# Shaping a Minibinder for a PadR Domain

An arginine in a loop of the target meets the starting binder in three ways: through packing, a hydrogen bond and a salt bridge. It belongs to a transcription regulator PadR N-terminal domain-containing protein from Bacteroidota, which also presents a helical surface to this 92-residue minibinder.

Target sequence: MKNLGNLEETVLLLVMIMDEPYGYAIADEYMAQTGQQISISAIHTVLMRLEKKGLIETKMDGATESRGGRRKKVCIATPSGKAIIQSLKENRMKLWSQVQGL

Starting binder sequence: SVPEVAAELRKELSKVFIKYLGKTKLASFILNFFIEFFQDLMEEIPLSKAEEPLVDFAESIVNEFSDEKSEDIDKLFEEMKEVTKRIVKKYA

All structures and binding outcomes here are computed rather than measured. Each candidate mutates the binder and is compared with the parent sequence, the best design so far, which is replaced only by a candidate that improves on it.

## The target's helices and the Arg70 loop

Problem: Consider glutamate 64 to aspartate, in binder helix 3. Does it raise, lower or preserve predicted binding?

Solution: It lowers it. Glu64 lies against target Tyr22, Gly23 and Tyr24, and hydrogen-bonds to His44 and the backbone of Gly23 and Tyr24. The candidate cannot be placed reliably on the target. Aspartate keeps the charge but is one carbon shorter, so reach probably matters.

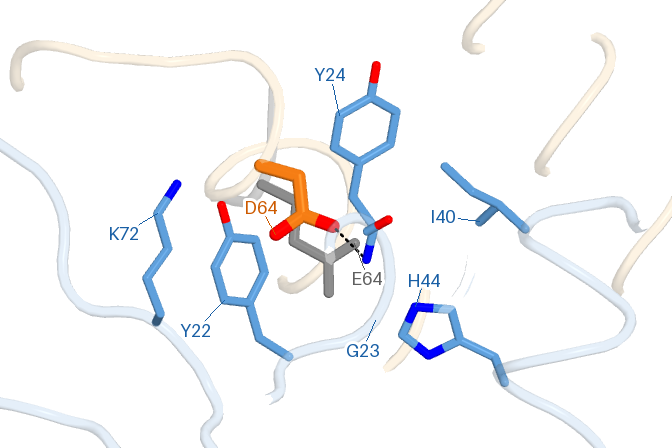
Glutamate 64 to aspartate near target Tyr22, Gly23, Tyr24 and His44, with the old side chain gray, the new one orange and target residues blue. Throughout, dashed lines are the polar contacts of just the one model drawn; only those that persist from model to model count as bonds in the text.

Problem: Should aspartate 67 to serine and glutamate 68 to tryptophan, together in the binder's loop, go into affinity maturation?

Solution: No; they are predicted to undermine binding severely. Asp67 forms a salt bridge with target Lys72, while Glu68 only grazes Gly69 and Arg70. No dependable complex emerges after the change. The lost charges or the added bulk could be responsible.

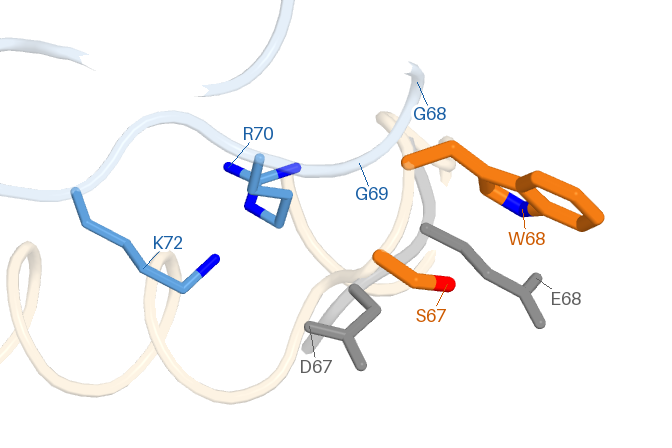
Aspartate 67 to serine and glutamate 68 to tryptophan, overlaid on the parent pose near target Gly69, Arg70 and Lys72.

Problem: Does aspartate 40 to leucine, in binder helix 2, compromise predicted binding?

Solution: No, it is an improvement. Asp40 hardly reaches target Thr45, whereas leucine rests against Ser41, Ala42 and Thr45. These small, uncharged residues plausibly suit a nonpolar neighbor better than a carboxylate, which is costly to shield from water. Leu40 joins the parent sequence.

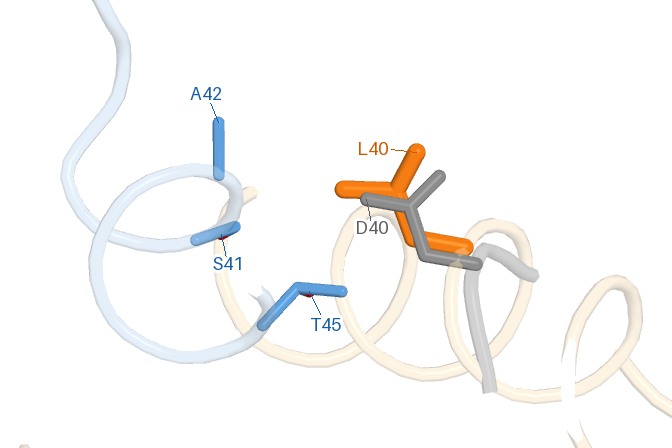
Aspartate 40 to leucine beside target Ser41, Ala42 and Thr45.

Problem: Compare isoleucine 61 to tryptophan, in helix 3, with the parent sequence. Which is expected to bind more tightly?

Solution: The parent, by far. Ile61 makes a hydrophobic contact with target Ile40, while the candidate has no trustworthy bound arrangement. The indole ring may be too large for this space.

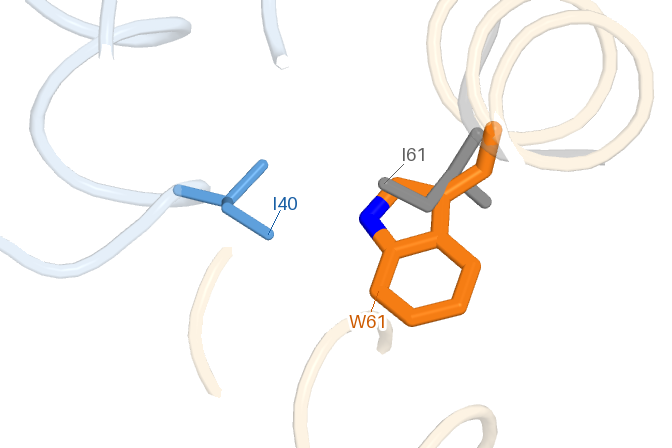
Isoleucine 61 to tryptophan beside target Ile40.

Problem: Could you say whether phenylalanine 37 to isoleucine, in helix 2, tends to improve or spoil predicted binding?

Solution: It tends to spoil it badly. Phe37 sits against target His44, and with isoleucine the binder's placement becomes uncertain. A short, branched side chain probably cannot replace the broad face that an aromatic ring offers histidine.

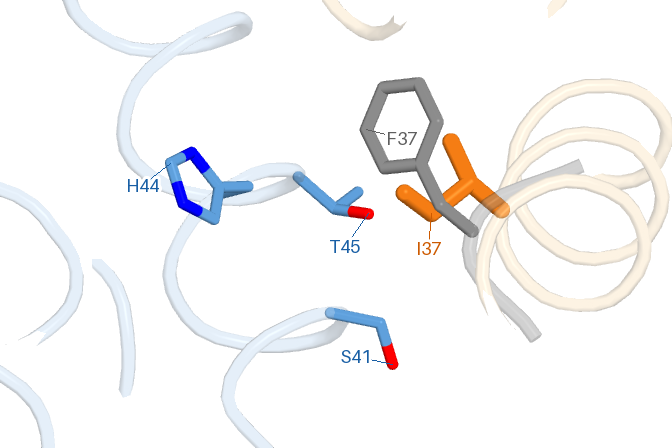
Phenylalanine 37 to isoleucine near target Ser41, His44 and Thr45.

Problem: Is lysine 69 to isoleucine, in the binder's loop, harmful or helpful to the modelled complex?

Solution: Very harmful. Lys69 leans on target Gly69, and the candidate finds no convincing fit. A wholly nonpolar side chain may suit this loop poorly, though that contact alone does not explain so large a loss.

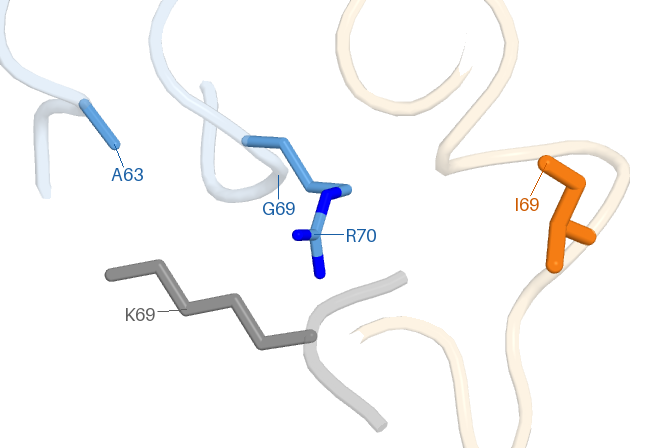
Lysine 69 to isoleucine, overlaid on the parent pose near target Ala63, Gly69 and Arg70.

Problem: Consider leucine 40 to phenylalanine in helix 2 with phenylalanine 65 to leucine in helix 3. Does the pair raise, lower or preserve predicted binding?

Solution: It lowers it sharply. Leu40 covers target Ser41, Ala42 and Thr45, and Phe65 touches target Ile40; neither replacement can be located with confidence. Crowding at position 40 or reduced packing at 65 could be the cause, but the effects cannot be separated.

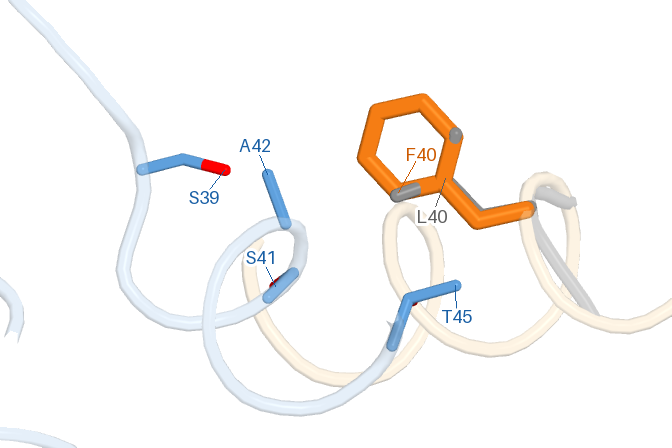
Leucine 40 to phenylalanine, overlaid on the parent pose near target Ser41, Ala42 and Thr45.

Problem: Should serine 66 to isoleucine, in the binder's loop, go into affinity maturation?

Solution: Yes; it seems to boost predicted binding. Serine only brushes target Arg70 in the current parent, as does its replacement, but binder Lys69 gains packing against that arginine. The branched side chain may help indirectly by shaping the loop. Ile66 is carried forward.

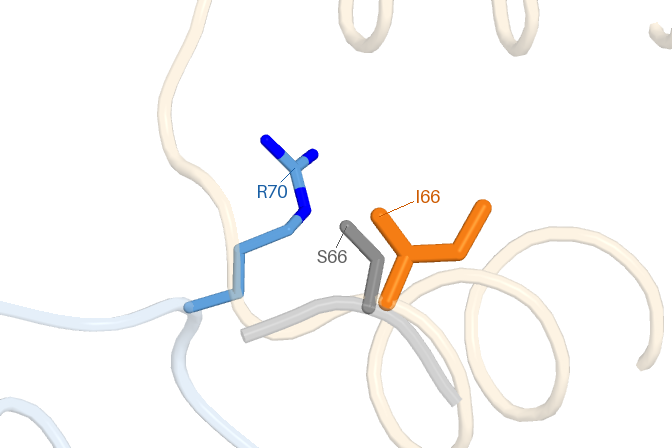
Serine 66 to isoleucine near target Arg70.

## Around target Lys73 and Ile40

Problem: Does serine 60 to valine, in helix 3, compromise predicted binding?

Solution: Yes, it does. Ser60 lightly touches target His44 and Lys73. Valine packs against Lys73, but binder Phe57 loses contact with target Ser41, and binder Lys69 with target Arg70. The extra bulk may nudge the partners out of alignment.

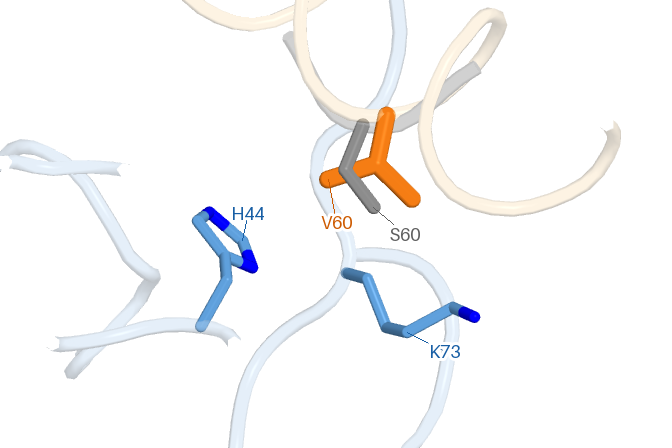
Serine 60 to valine near target His44 and Lys73.

Problem: Compare phenylalanine 33 to arginine, in helix 2, with the parent sequence. Which is predicted to bind more tightly?

Solution: The parent, by a wide margin. Arginine keeps the hydrogen bond from its own backbone to target Ser41 but gives up the ring's packing on Ile40. Target Arg70 also loses its backbone hydrogen bond with binder Asp67 and its packing with Lys69. A long, positive side chain here may disturb how the whole binder sits.

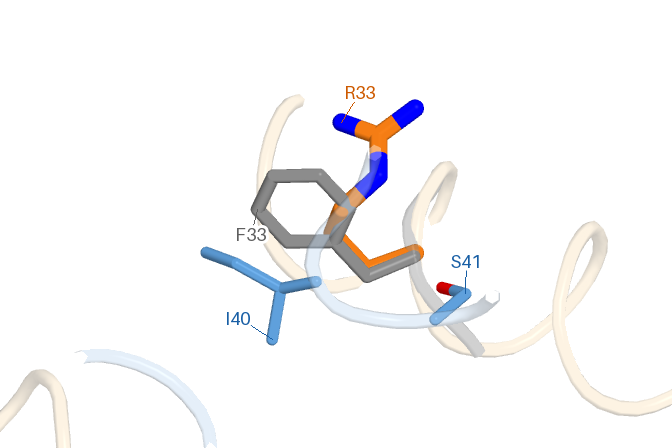
Phenylalanine 33 to arginine beside target Ile40 and Ser41.

## Facing target Gly69 and Arg70

Problem: Could you say whether phenylalanine 77 to isoleucine, in helix 4, tends to improve or spoil predicted binding?

Solution: It tends to improve it. Phe77 has no consistent target contact, and isoleucine only just reaches target Arg70. So faint a contact does not explain the gain. Ile77 enters the parent sequence.

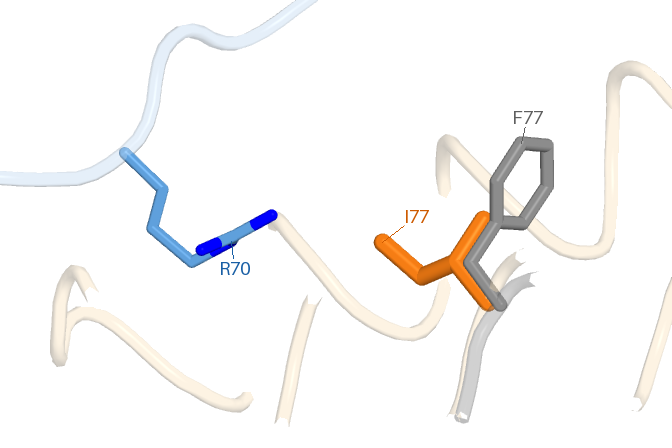
Phenylalanine 77 to isoleucine near target Arg70.

Problem: Is lysine 69 to threonine, in the binder's loop, harmful or helpful to the modelled complex?

Solution: Neither; it is roughly neutral, and the parent keeps lysine. Lys69 now lies along target Gly68, Gly69 and Arg70. Threonine retains the latter two contacts, while binder Asp67 loses a hydrogen bond to the Arg70 backbone. The positive charge seems dispensable. Threonine is branched like isoleucine, so its smaller size or its hydroxyl may explain why it fares better.

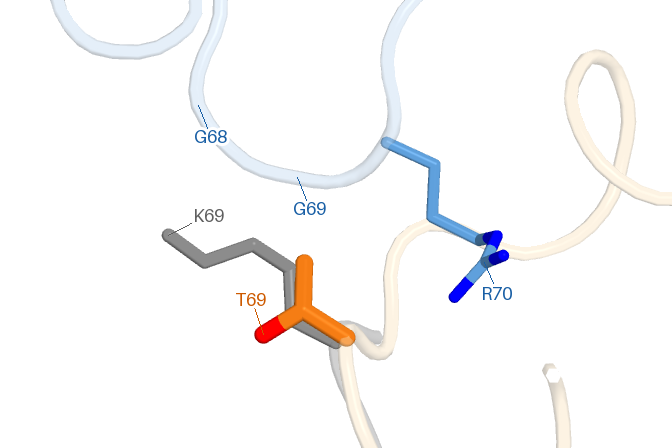
Lysine 69 to threonine beside target Gly68, Gly69 and Arg70.

## From target Ser39 to Arg49

Problem: Consider glutamate 36 to histidine, in helix 2. Does it raise, lower or preserve predicted binding?

Solution: It lowers it greatly. Glu36 hydrogen-bonds to target Ser39 and rests on Ser41, whereas the candidate has no well-defined docking position. A rigid imidazole probably cannot meet the serine as a flexible glutamate does.

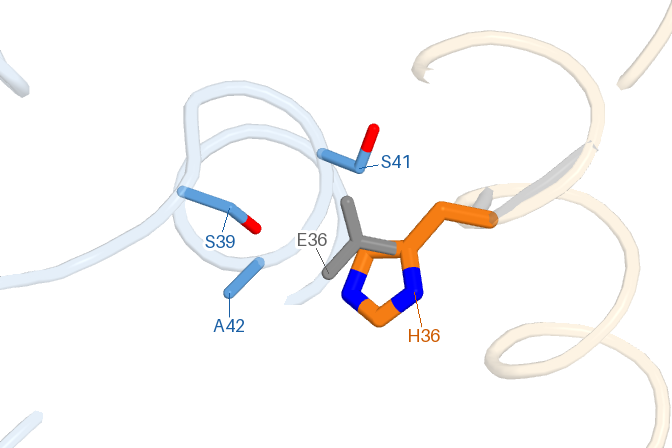
Glutamate 36 to histidine, overlaid on the parent pose near target Ser39, Ser41 and Ala42.

Problem: Should glutamate 36 to threonine and glutamate 44 to tryptophan, together in helix 2, go into affinity maturation?

Solution: No; they are expected to weaken binding drastically. In the parent, Glu36 engages target Ser39 and Ser41, and Glu44 packs and forms a salt bridge with Arg49. Without the two carboxylates, no reliable complex appears. Either mutation, or both, could be responsible.

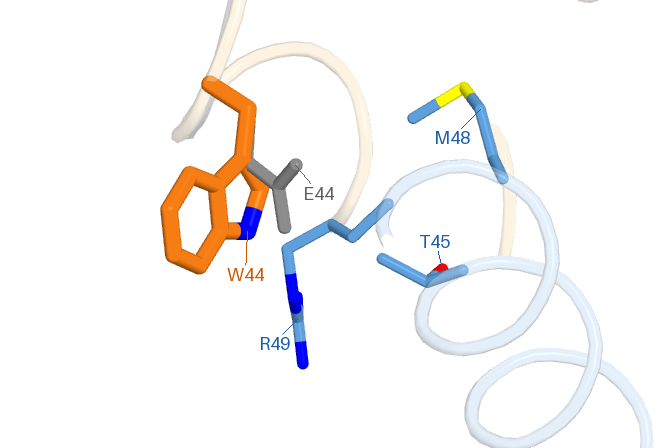
Glutamate 44 to tryptophan, overlaid on the parent pose near target Thr45, Met48 and Arg49.

Problem: Does phenylalanine 57 to methionine, in helix 3, compromise predicted binding?

Solution: Yes, severely. Both side chains contact target His44. Binder Phe33 even gains packing on target Ser39, and the backbone of binder Phe37 gains a hydrogen bond to Ser41. These contacts do not explain the loss, though a flat ring may support histidine better than a flexible chain.

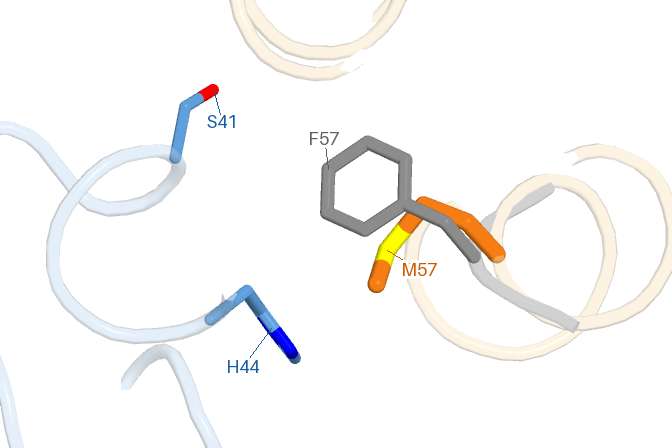
Phenylalanine 57 to methionine beside target Ser41 and His44.

## Around target Arg70, Tyr24 and Ser41

Problem: Compare aspartate 74 to asparagine, in helix 4, with the parent sequence. Which is expected to bind more tightly?

Solution: The parent, by a long way. Asp74 forms a salt bridge with target Arg70, while the candidate's bound position is unresolved. Asparagine is similar in size but neutral, which suggests that the charge is what counts.

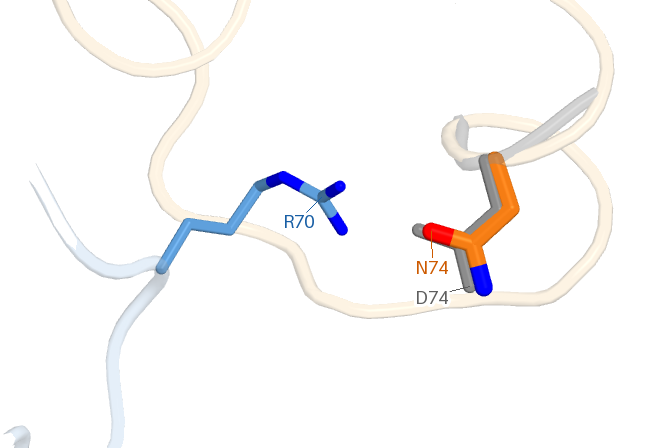
Aspartate 74 to asparagine, overlaid on the parent pose near target Arg70.

Problem: Could you say whether glutamate 64 to alanine, in helix 3, tends to improve or spoil predicted binding?

Solution: It tends to spoil it severely, leaving no credible placement. A methyl group cannot supply glutamate's hydrogen bonds to target His44 and the backbone of Gly23 and Tyr24, which likely anchor the binder.

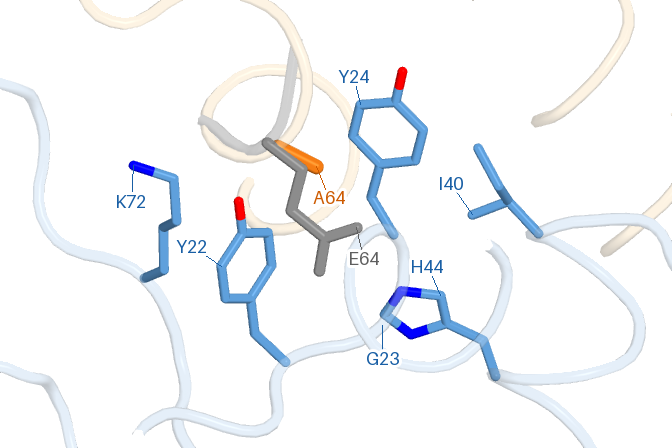
Glutamate 64 to alanine near target Tyr22, Gly23, Tyr24 and His44.

Problem: Is glutamate 64 to valine harmful or helpful to the modelled complex?

Solution: Very harmful, and again the fit is uncertain. Valine offers more packing surface than alanine but none of glutamate's side-chain hydrogen bonds. With the aspartate result, this suggests that the target's Gly23, Tyr24 and His44 need a carboxylate at glutamate's full reach.

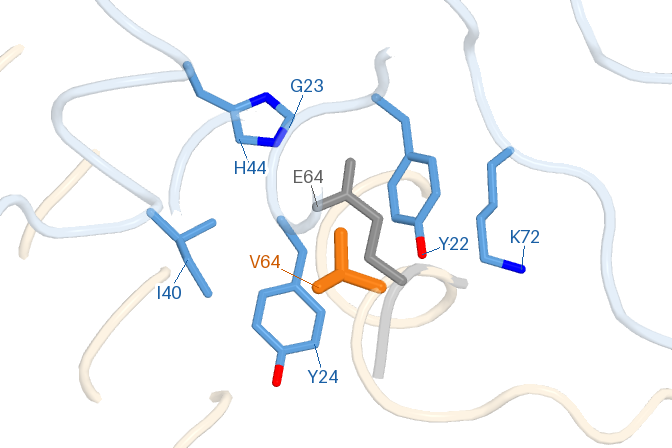
Glutamate 64 to valine near target Tyr22, Gly23, Tyr24 and His44.

Problem: Consider phenylalanine 33 to glutamate in helix 2 with phenylalanine 65 to methionine in helix 3. Does the pair raise, lower or preserve predicted binding?

Solution: It raises it. Both parent rings contact target Ile40. Glu33 keeps its backbone hydrogen bond to target Ser41 and adds bonds to that serine's backbone and side chain. Met65 settles against target Tyr24, while binder Phe29 and Ile61 pick up packing on Ile40. Glutamate can accept hydrogen bonds where arginine's side chain cannot, which may help, but neither mutation can be credited alone. Both are kept.

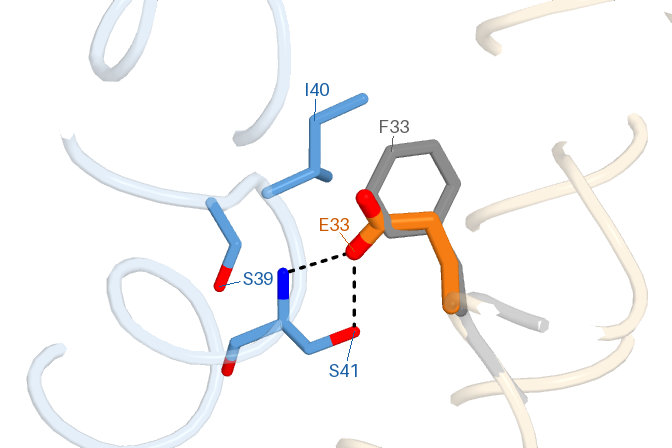
Phenylalanine 33 to glutamate beside target Ser39, Ile40 and Ser41.

## The whole interface

The best design combines aspartate 40 to leucine, serine 66 to isoleucine, phenylalanine 77 to isoleucine, phenylalanine 33 to glutamate and phenylalanine 65 to methionine. It is predicted to bind far better than the starting binder, and its interface is modelled with confidence.

Final binder sequence: SVPEVAAELRKELSKVFIKYLGKTKLASFILNEFIEFFQLLMEEIPLSKAEEPLVDFAESIVNEMIDEKSEDIDKLIEEMKEVTKRIVKKYA

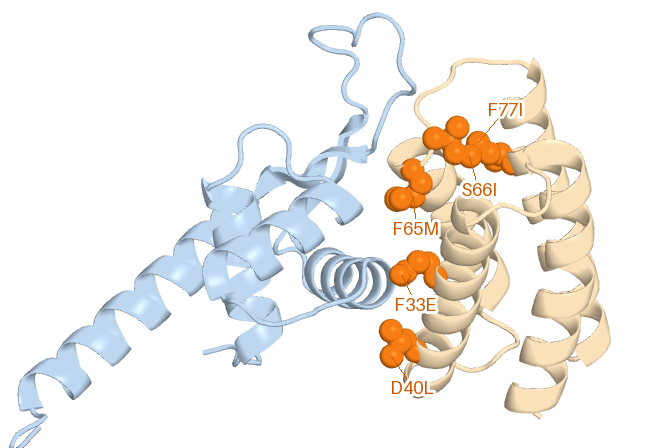
The final complex, with the target pale blue, the binder pale orange and side chains that differ from the start as orange spheres.

The predictions favor precisely placed carboxylates on the binder: Glu64 for target His44 and the Gly23 and Tyr24 backbone, Asp74 for Arg70, and Glu36 for Ser39. Glu44 and Asp67 add salt bridges to target Arg49 and Lys72, though each is tested only alongside another mutation.

For packing, they favor aromatic Phe37 and Phe57 against target His44, and Leu40 over Ser41 and Ala42. Glu33 and Met65 work as a pair, with Phe29 and Ile61 covering target Ile40. Isoleucine is preferred at binder positions 66 and 77 despite little direct contact, and position 69 accepts lysine or threonine.

The predictions argue against shortening Glu64, neutralizing Asp74 or removing the rings beside target His44. They also disfavor arginine at binder position 33, histidine at 36, isoleucine at 69, and added bulk at 60 or 61.